Shaping a minibinder against a bacterial TIM barrel protein

Our target was a bacterial protein containing a xylose isomerase-like TIM barrel domain, and the sequence used may cover just one domain.

Target sequence: MGIKCDPANLHHAGWDYIEFLWRHGGRITHMHIKEHLYHAGALIAQPAAGMGSIHWGQVFCFLHEHCYQGYLVIEPHGERWTRDDLRYRGVTLSTRYIEQFLT

Starting minibinder, 75 residues: GRASASERDSRVAIPPTQGRTLEMRVVDADDNVLLAARARRRDGRKEVSVDITAPDNEFARRAAELFRERVRRWQ

This is the structural model for those sequences.
């Protein structure tokens, strides 16, 4: 029994991912670090974490309050960030970005 | 084998706590572990273990390089 949390997917589907984490973060067993960048209401890129519209500080606030012990999964997405050197650079950038929130 | 397909679907997994150990995994879409990396401090030294089960997989090799960089910063 477990709940997967992908904040970017929740946000894209119109859900309040911060309220979800606040109310249900203690039940999460899988956490995906996926980034969406919006401009003028359109999703125009899926870059490294920290380069887009997801409020990662708020996400990690509740992961810490709920003592989340599962993995943080970084999977490349999007047309450009899954190709060539961006695929590898994106993982490096995402990892470096989220390290600020780890203890 | 099928490195290109597995490589494209591969992902990095790290735990949210780093205090006593540093850990990183790479898994493919079928949850096969392509890289398992761990470090811990012992007797004033960093003990590092990097096990690559798919050494021809470039994603896993680049993740191993990333892990070694993380260990250097982990002071």
């Amino acid at each position: 029994m477990g709940i997967k949390c992908d904040p970017a997917n929740l946000h894209h589907a119109g859900w309040d991912y911060i309220e979800f984490l606040w109310r249900h973060g203690g039940r999460i067993t899988h956490m995906h670090i996926k980034e969406h960048l919006y401009h003028a209401g359109a999703l125009i890129a899926q870059p490294a974490a920290g380069m887009g519209s997801i409020h990662w500080g708020q996400v990690f606030c509740f992961l810490h309050e709920h003592c989340y012990q599962g993995y943080l999964v970084i999977e490349p997405h999007g047309e450009r960030w899954t190709r060539d050197d961006l695929r590898y650079r994106g993982v490096t950038l995402s990892t470096r970005y989220i390290e600020q929130f780890l203890t | 084998g099928r490195a290109s397909a597995s490589e494209r679907d591969s992902r990095v997994a790290i735990p949210p706590t780093q205090g006593r150990t540093l850990e990183m995994r790479v898994v493919d879409a079928d949850d096969n572990v392509l890289l398992a990396a761990r470090a811990r401090r012992r007797d004033g030294r960093k003990e590092v273990s990097v096990d690559i089960t798919a050494p021809d997989n470039e994603f896993a090799r680049r993740a191993a390089e990333l892990f070694r960089e993380r260990v250097r910063r982990w002071q």

The site comprised a target strand, Tyr71 to Ile74, its flanking loops, and nearby helices, notably one carrying Tyr88, Val91, Arg96 and Glu99. The binder paired its first strand with the target's and laid its second helix against that helical face. All structures and binding effects here were computed, not measured. Each trial made substitutions in the parent, meaning the best binder so far.

Trial 1. We begin with Pro16Met and Glu47Asp. The binder's loop proline touched target Tyr68, Gln69 and Leu72, while Glu47 had no steady contact. The pair made the binder stickier in the model and was kept. Met16 additionally reached target Phe60, Leu63 and His64 and formed a backbone hydrogen bond with Gly70. Asp47 stayed uninvolved, so the likely explanation was methionine's greater hydrophobic reach and its backbone NH, which proline lacks.

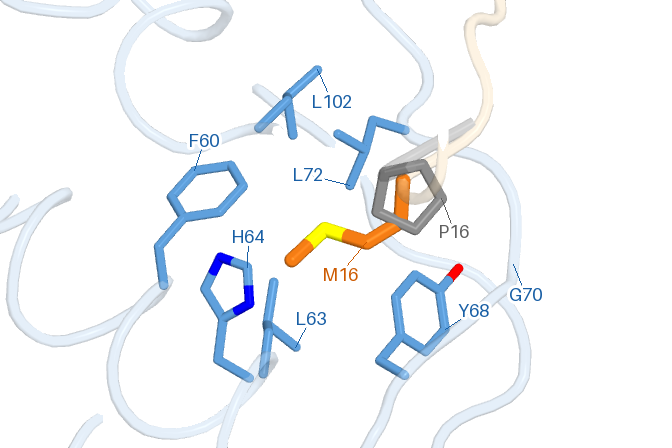
Pro16Met beside target Phe60, Leu63, His64 and Tyr68, with the old side chain gray, the new one orange and target residues blue. In every panel, a dashed line is a polar contact in that particular model; the text goes by what most predictions agree on, which may be fewer bonds.

Trial 2. Next came Arg8Ile and Arg62Gly. Arg8 made a backbone hydrogen bond to target Arg87; helical Arg62 formed a salt bridge with target Asp85 and rested on Tyr88. Compared with the parent, this binder lost predicted affinity. Both replacements merely grazed the target, and glycine may also have loosened the helix.

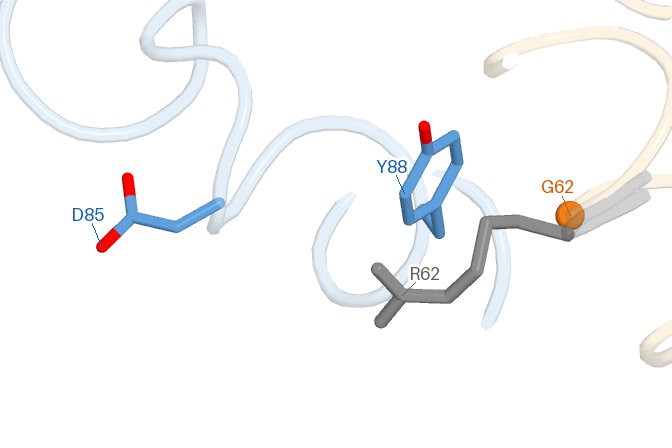
Arg62Gly with target Asp85 and Tyr88.

Trial 3. Arg11Trp, Val12Met and Phe59Trp came together. On the binder's strand, Arg11 lay against target Val73 and Glu75, while Val12 paired with Ile74 and touched Val91. Helical Phe59 contacted target Pro76, Arg87, Tyr88 and Val91. Once these were introduced, the modelled interaction weakened sharply. Trp11 added a hydrogen bond to target Glu75 and Met12 kept the pairing, but Trp59 lost Pro76 and Arg87. The combined bulk perhaps fitted poorly.

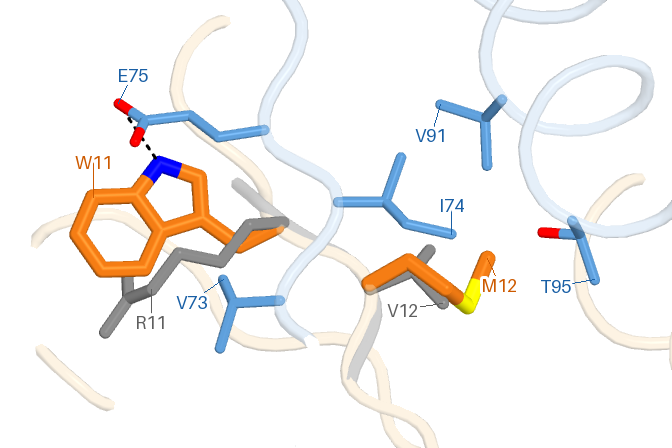
Val12Met and Arg11Trp with target Val73, Ile74, Glu75 and Val91.

Trial 4. We turn to Ile14Ala and Arg73Ala. Ile14 paired backbones with target Leu72 and touched Ile98; the binder's Arg73 bridged to target Glu99 but sat near the like-charged Arg96. The variant was expected to bind far less tightly than the parent. No reliable bound arrangement emerged, so lost hydrophobic packing and the lost salt bridge were only candidate explanations.

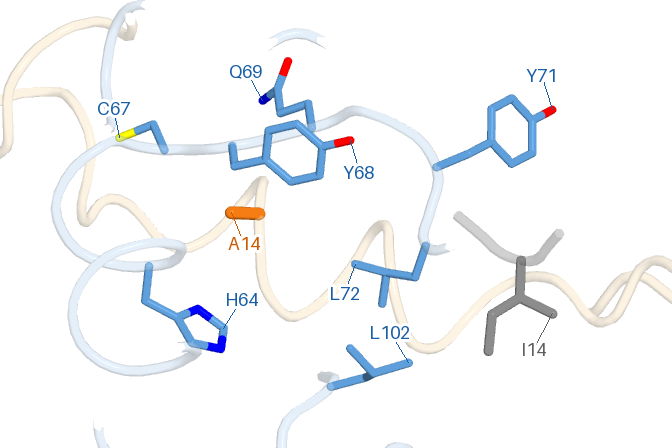
Ile14Ala overlaid on the parent's pose, near target Tyr71, Leu72 and Leu102.

Trial 5. Ile14Asn, at the same strand position, accompanied Arg62Asn, which replaced the partner of target Asp85 and Tyr88. The outcome was a large loss of predicted binding. Again the model could not place the binder with confidence. Both trials had removed Ile14, suggesting a need for a substantial hydrophobic side chain there, though neither isolated it.

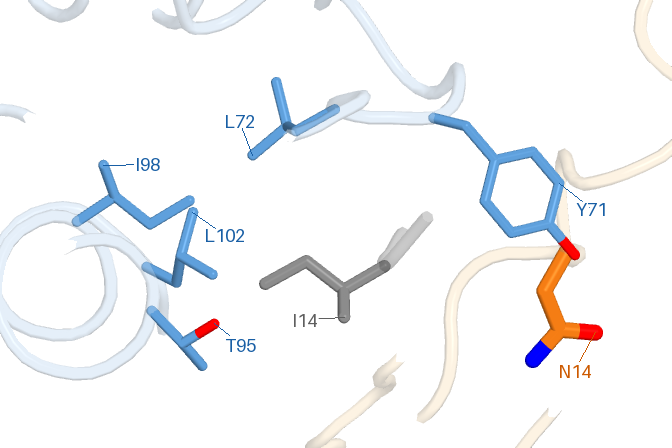
Ile14Asn overlaid on the parent's pose, near target Leu72, Thr95 and Ile98.

Trial 6. Arg11Pro and Gln18Tyr replaced a strand residue touching target Val73 and Glu75 and a loop residue touching Leu102 and Thr103. They rendered the binder much less sticky in the prediction. Its placement was uncertain. Proline suits strands poorly and may have distorted this one, although tyrosine could have contributed.

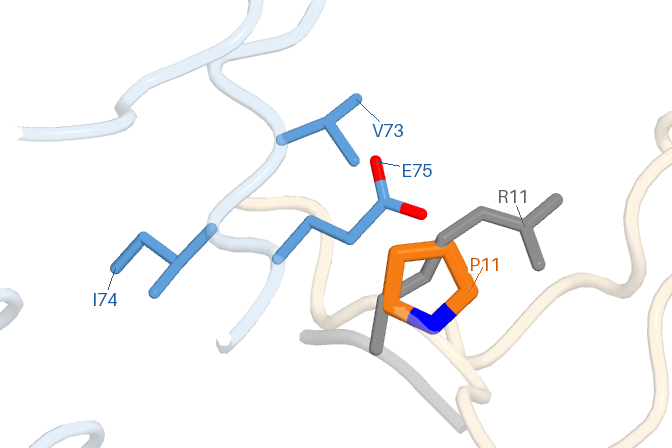
Arg11Pro with target Val73, Ile74 and Glu75.

Trial 7. Here we had Asp9Glu, Gln18His and Arg73Asn. Asp9 skimmed target Arg87, Gln18 met Leu102 and Thr103, and the binder's Arg73 lay between Arg96 and Glu99. Relative to the parent, computed affinity was about unchanged. Glu9 brushed target Glu75, His18 hydrogen-bonded to Thr103, and Asn73 disengaged. Arg73 thus seemed dispensable, perhaps because its attraction and repulsion cancelled, which further implicated Ile14 in trial 4.

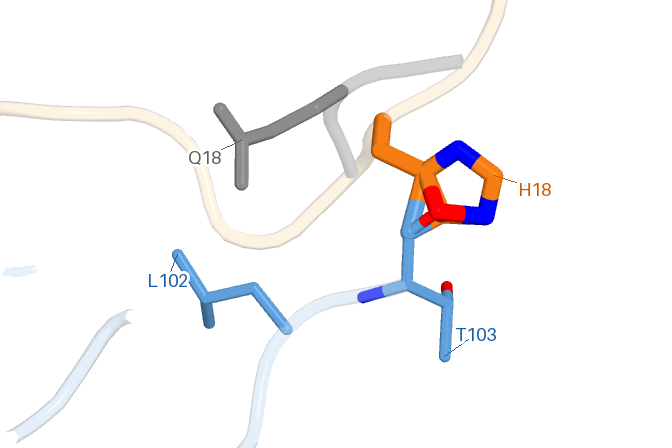
Gln18His with target Leu102 and Thr103.

Trial 8. Now consider Ser10Asn, Ala13Leu and Lys46Val. Ser10 made a backbone hydrogen bond to target Arg87, Ala13 touched Tyr71, and Lys46 had no lasting contact. With these in place, the predicted interaction strengthened, giving a new parent. Asn10 only skirted the target and Val46 stayed clear, but binder Glu7 gained a hydrogen bond to target Tyr88. Leu13 plausibly covered target Tyr71 better, though the credit could not be divided.

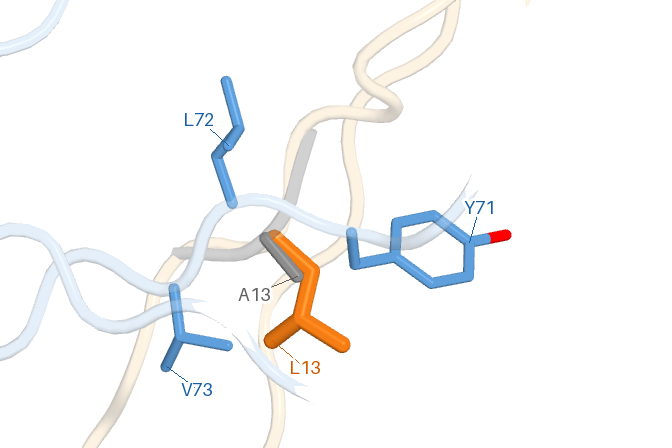
Ala13Leu with target Tyr71, Leu72 and Val73.

Trial 9. This trial combined Ala3Val, Met16Ile and Leu66His. Ala3 lightly touched the target around Arg87, Met16 occupied the Phe60 patch, and helical Leu66 lay on Thr92 and Thr95. The variant was predicted to bind less tightly. Val3 lost contact, Ile16 retained the patch, and His66 reached target Arg96 and hydrogen-bonded to Glu99. These contacts did not readily explain the loss.

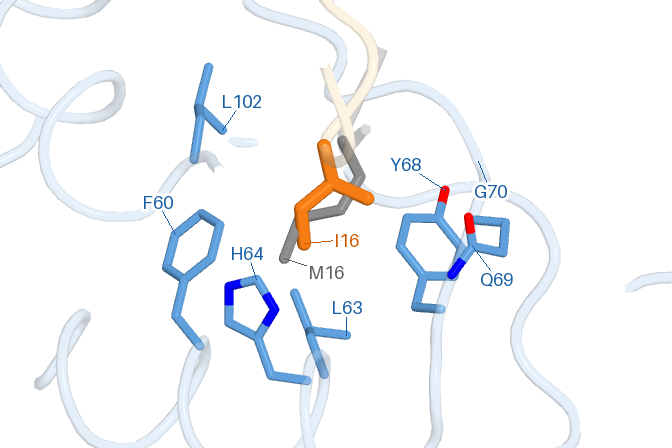
Met16Ile with target Phe60, Leu63, His64 and Tyr68.

Trial 10. Arg8His and Glu23Leu replaced an arginine now near target Arg83 and a glutamate hydrogen-bonded to Tyr71. The result was no real change in modelled binding. His8 touched target Thr82, while Leu23 made no steady contact. Either both positions mattered little, or relieved repulsion offset the lost bond.

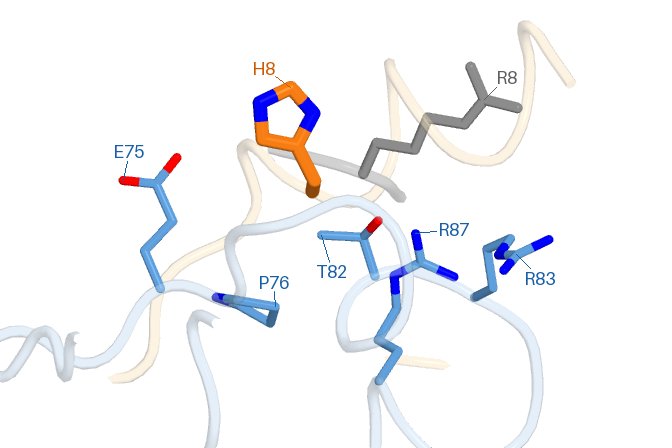
Arg8His near target Thr82, Arg83 and Arg87.

Trial 11. Met16Gln and Glu23Arg revisited the residues contacting the target's Phe60 patch and Tyr71. They left the binder less sticky by prediction. Gln16 kept its backbone bond and hydrogen-bonded to target His64, but gave up Leu63, Gln69 and Leu72; Arg23 disengaged. Since trial 10 had tolerated losing Glu23, a polar amide in a largely hydrophobic patch was the likelier cause.

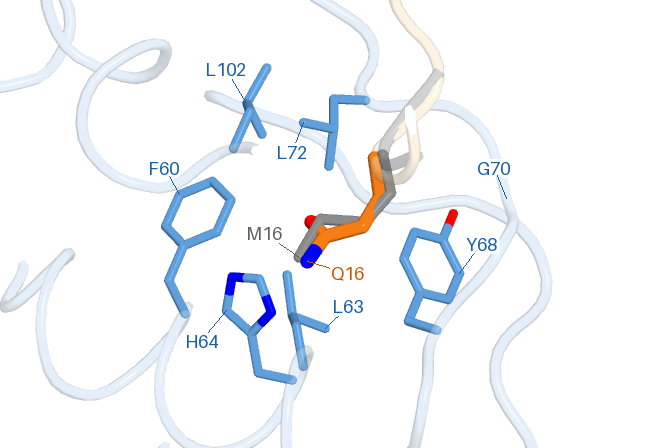
Met16Gln with target Phe60, Leu63, His64 and Leu72.

Trial 12. Arg8Asp reversed the charge near target Arg83, and Arg62Tyr replaced a side chain resting on Tyr88. Against the parent, predicted affinity was much the same. Asp8 formed a salt bridge with target Arg87, and Tyr62 stayed on Tyr88 while hydrogen-bonding to its backbone and to Thr92. Extra polar bonds may have gained little because they competed with water.

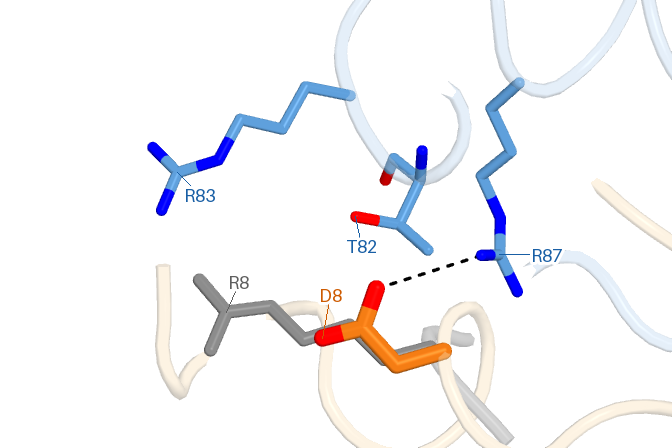
Arg8Asp with target Thr82, Arg83 and Arg87.

Trial 13. Next were Arg11Phe and Arg70Asn. Arg11 lay over target Val73 and Glu75; helical Arg70 touched Thr95 and bridged to Glu99. After these substitutions, the computed interaction weakened greatly. Phe11 kept the same neighbours, but Asn70 only brushed target Thr95. Each substitution removed a positive charge beside a target glutamate, so either could have been costly.

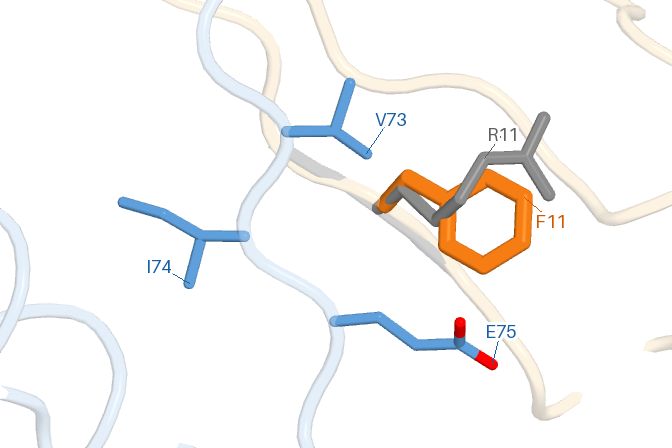
Arg11Phe with target Val73, Ile74 and Glu75.

Trial 14. Asp9Gly and Gln18Arg replaced an aspartate near target Glu75 and a glutamine now only grazing Leu102 and Thr103. This variant was expected to bind more tightly and became the parent. Arg18 bridged to target Glu99, lay against Leu102 and hydrogen-bonded to its backbone, while Gly9 removed a like-charge encounter. Both plausibly suited this acidic part of the site.

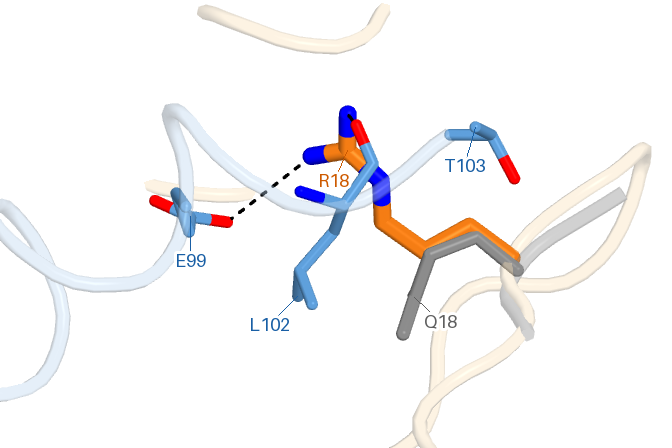
Gln18Arg with target Glu99, Leu102 and Thr103.

Trial 15. Glu58Pro and Phe59Met altered helix neighbours, the first touching target Tyr88 and the second Pro76, Arg87, Tyr88 and Val91. The outcome was essentially unchanged predicted binding. Both replacements kept those contacts, suggesting that flexible methionine could stand in for the aromatic ring.

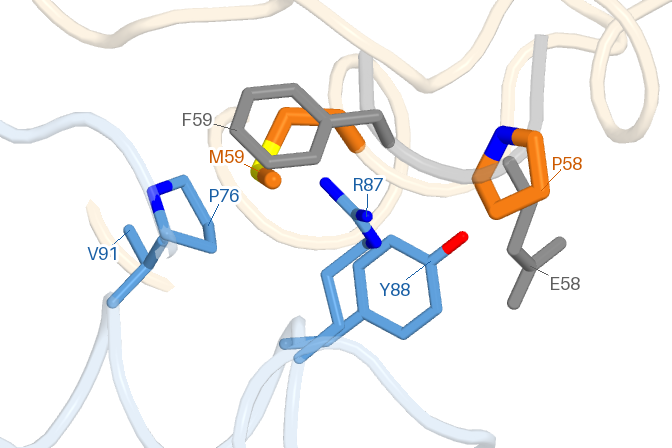
Phe59Met and Glu58Pro with target Pro76, Arg87, Tyr88 and Val91.

Trial 16. Leu13Ile and Leu66Ile exchanged leucines lying, respectively, on target Tyr71 and on Val91, Thr92 and Thr95. The modelled binder was about as sticky as before. The isoleucines met the same partners, so hydrophobic bulk seemed to matter more than branching.

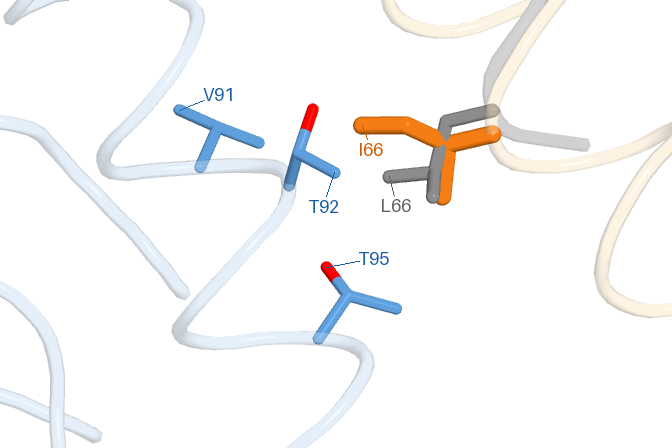
Leu66Ile with target Val91, Thr92 and Thr95.

Trial 17. We then had Val12Ser and Glu69Trp. Val12 paired with target Ile74 and touched Val91; helical Glu69 bridged to Arg96. Compared with the parent, computed affinity fell. Ser12 kept the backbone bond but lost target Val91, while Trp69 rested on Arg96 without a salt bridge. Either loss could account for the result.

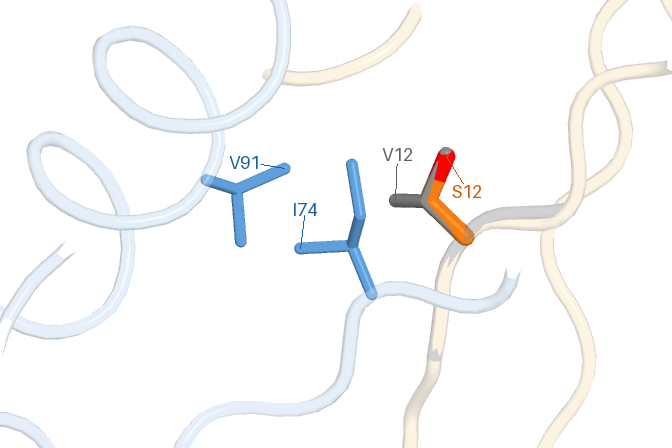
Val12Ser with target Ile74 and Val91.

Trial 18. Leu13Ile, over target Tyr71, returned with Phe59Val, beside Pro76, Arg87, Tyr88 and Val91. With both introduced, the predicted interaction weakened. Ile13 added target Val73, but Val59 lost Pro76 and Val91, and binder Glu7 shifted toward target Arg83. Because trial 16 had tolerated Ile13, valine's short reach was the probable cause.

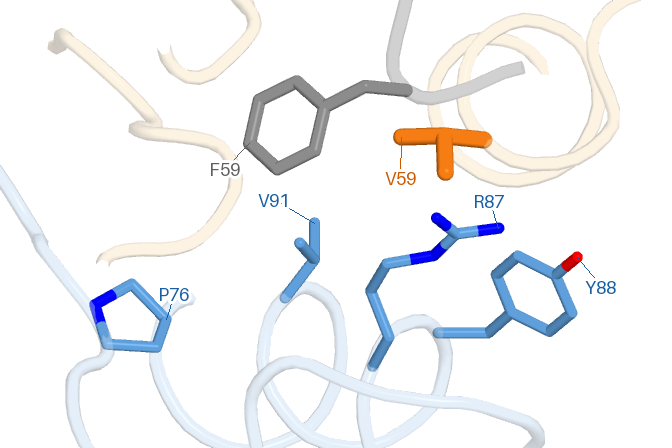
Phe59Val with target Pro76, Arg87, Tyr88 and Val91.

Trial 19. Ser4Asn, Glu58Asp and Arg70Lys came together. Ser4 had no steady partner, Glu58 touched target Tyr88, and Arg70 bridged to Glu99. The variant was predicted to bind less tightly than its parent. Asn4 stayed clear, and Asp58 and Lys70 kept those interactions, but binder Arg18 lost its bonds to target Glu99 and Leu102. Lysine may have disturbed the arrangement around that shared glutamate.

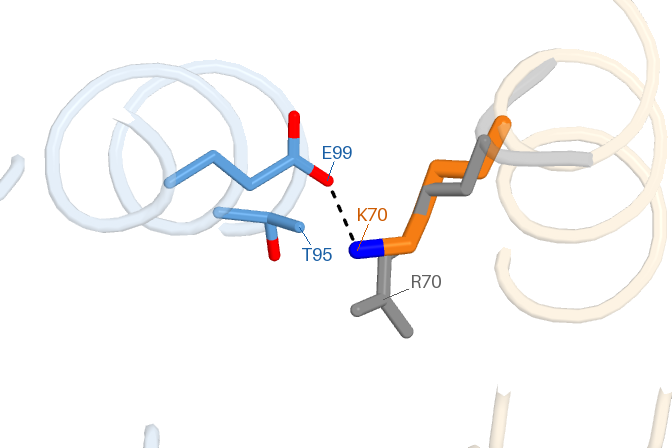
Arg70Lys with target Thr95 and Glu99.

The best design was therefore that of trial 14, carrying Asp9Gly, Ser10Asn, Ala13Leu, Pro16Met, Gln18Arg, Lys46Val and Glu47Asp. Its predicted binding was far better than at the start, with a confidently modelled interface.

Final sequence: GRASASERGNRVLIPMTRGRTLEMRVVDADDNVLLAARARRRDGRVDVSVDITAPDNEFARRAAELFRERVRRWQ

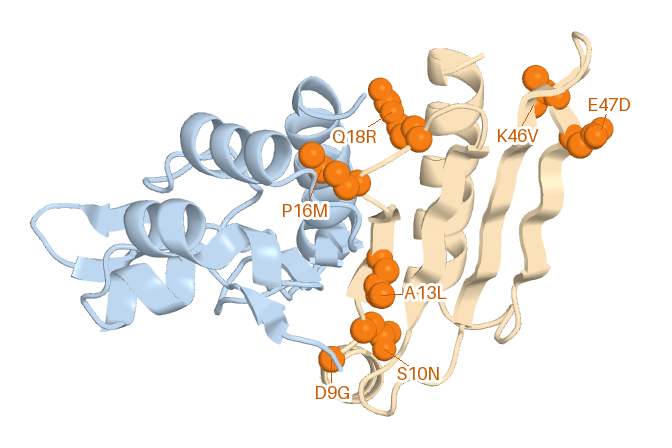
The whole final complex, with the target pale blue, the binder pale orange and side chains differing from the start as orange spheres.

So what did this target want? The predictions favored a binder strand paired through Val12 and Ile14 with target Ile74 and Leu72, with leucine or isoleucine at 13 over target Tyr71 and methionine at 16 in the Phe60 patch. On the binder's helix, they favored phenylalanine or methionine at 59, a long side chain at 62 over target Tyr88, and leucine or isoleucine at 66. The favored charges were binder Arg11 beside target Glu75, Arg18 and Arg70 at target Glu99, and Glu69 opposite target Arg96, with no acid at binder position 9.

Although these changes always came with others, the predictions argued against small or polar residues at binder positions 12 and 14, glutamine at 16, valine or tryptophan at 59, proline or aromatics at 11, and replacing Arg70.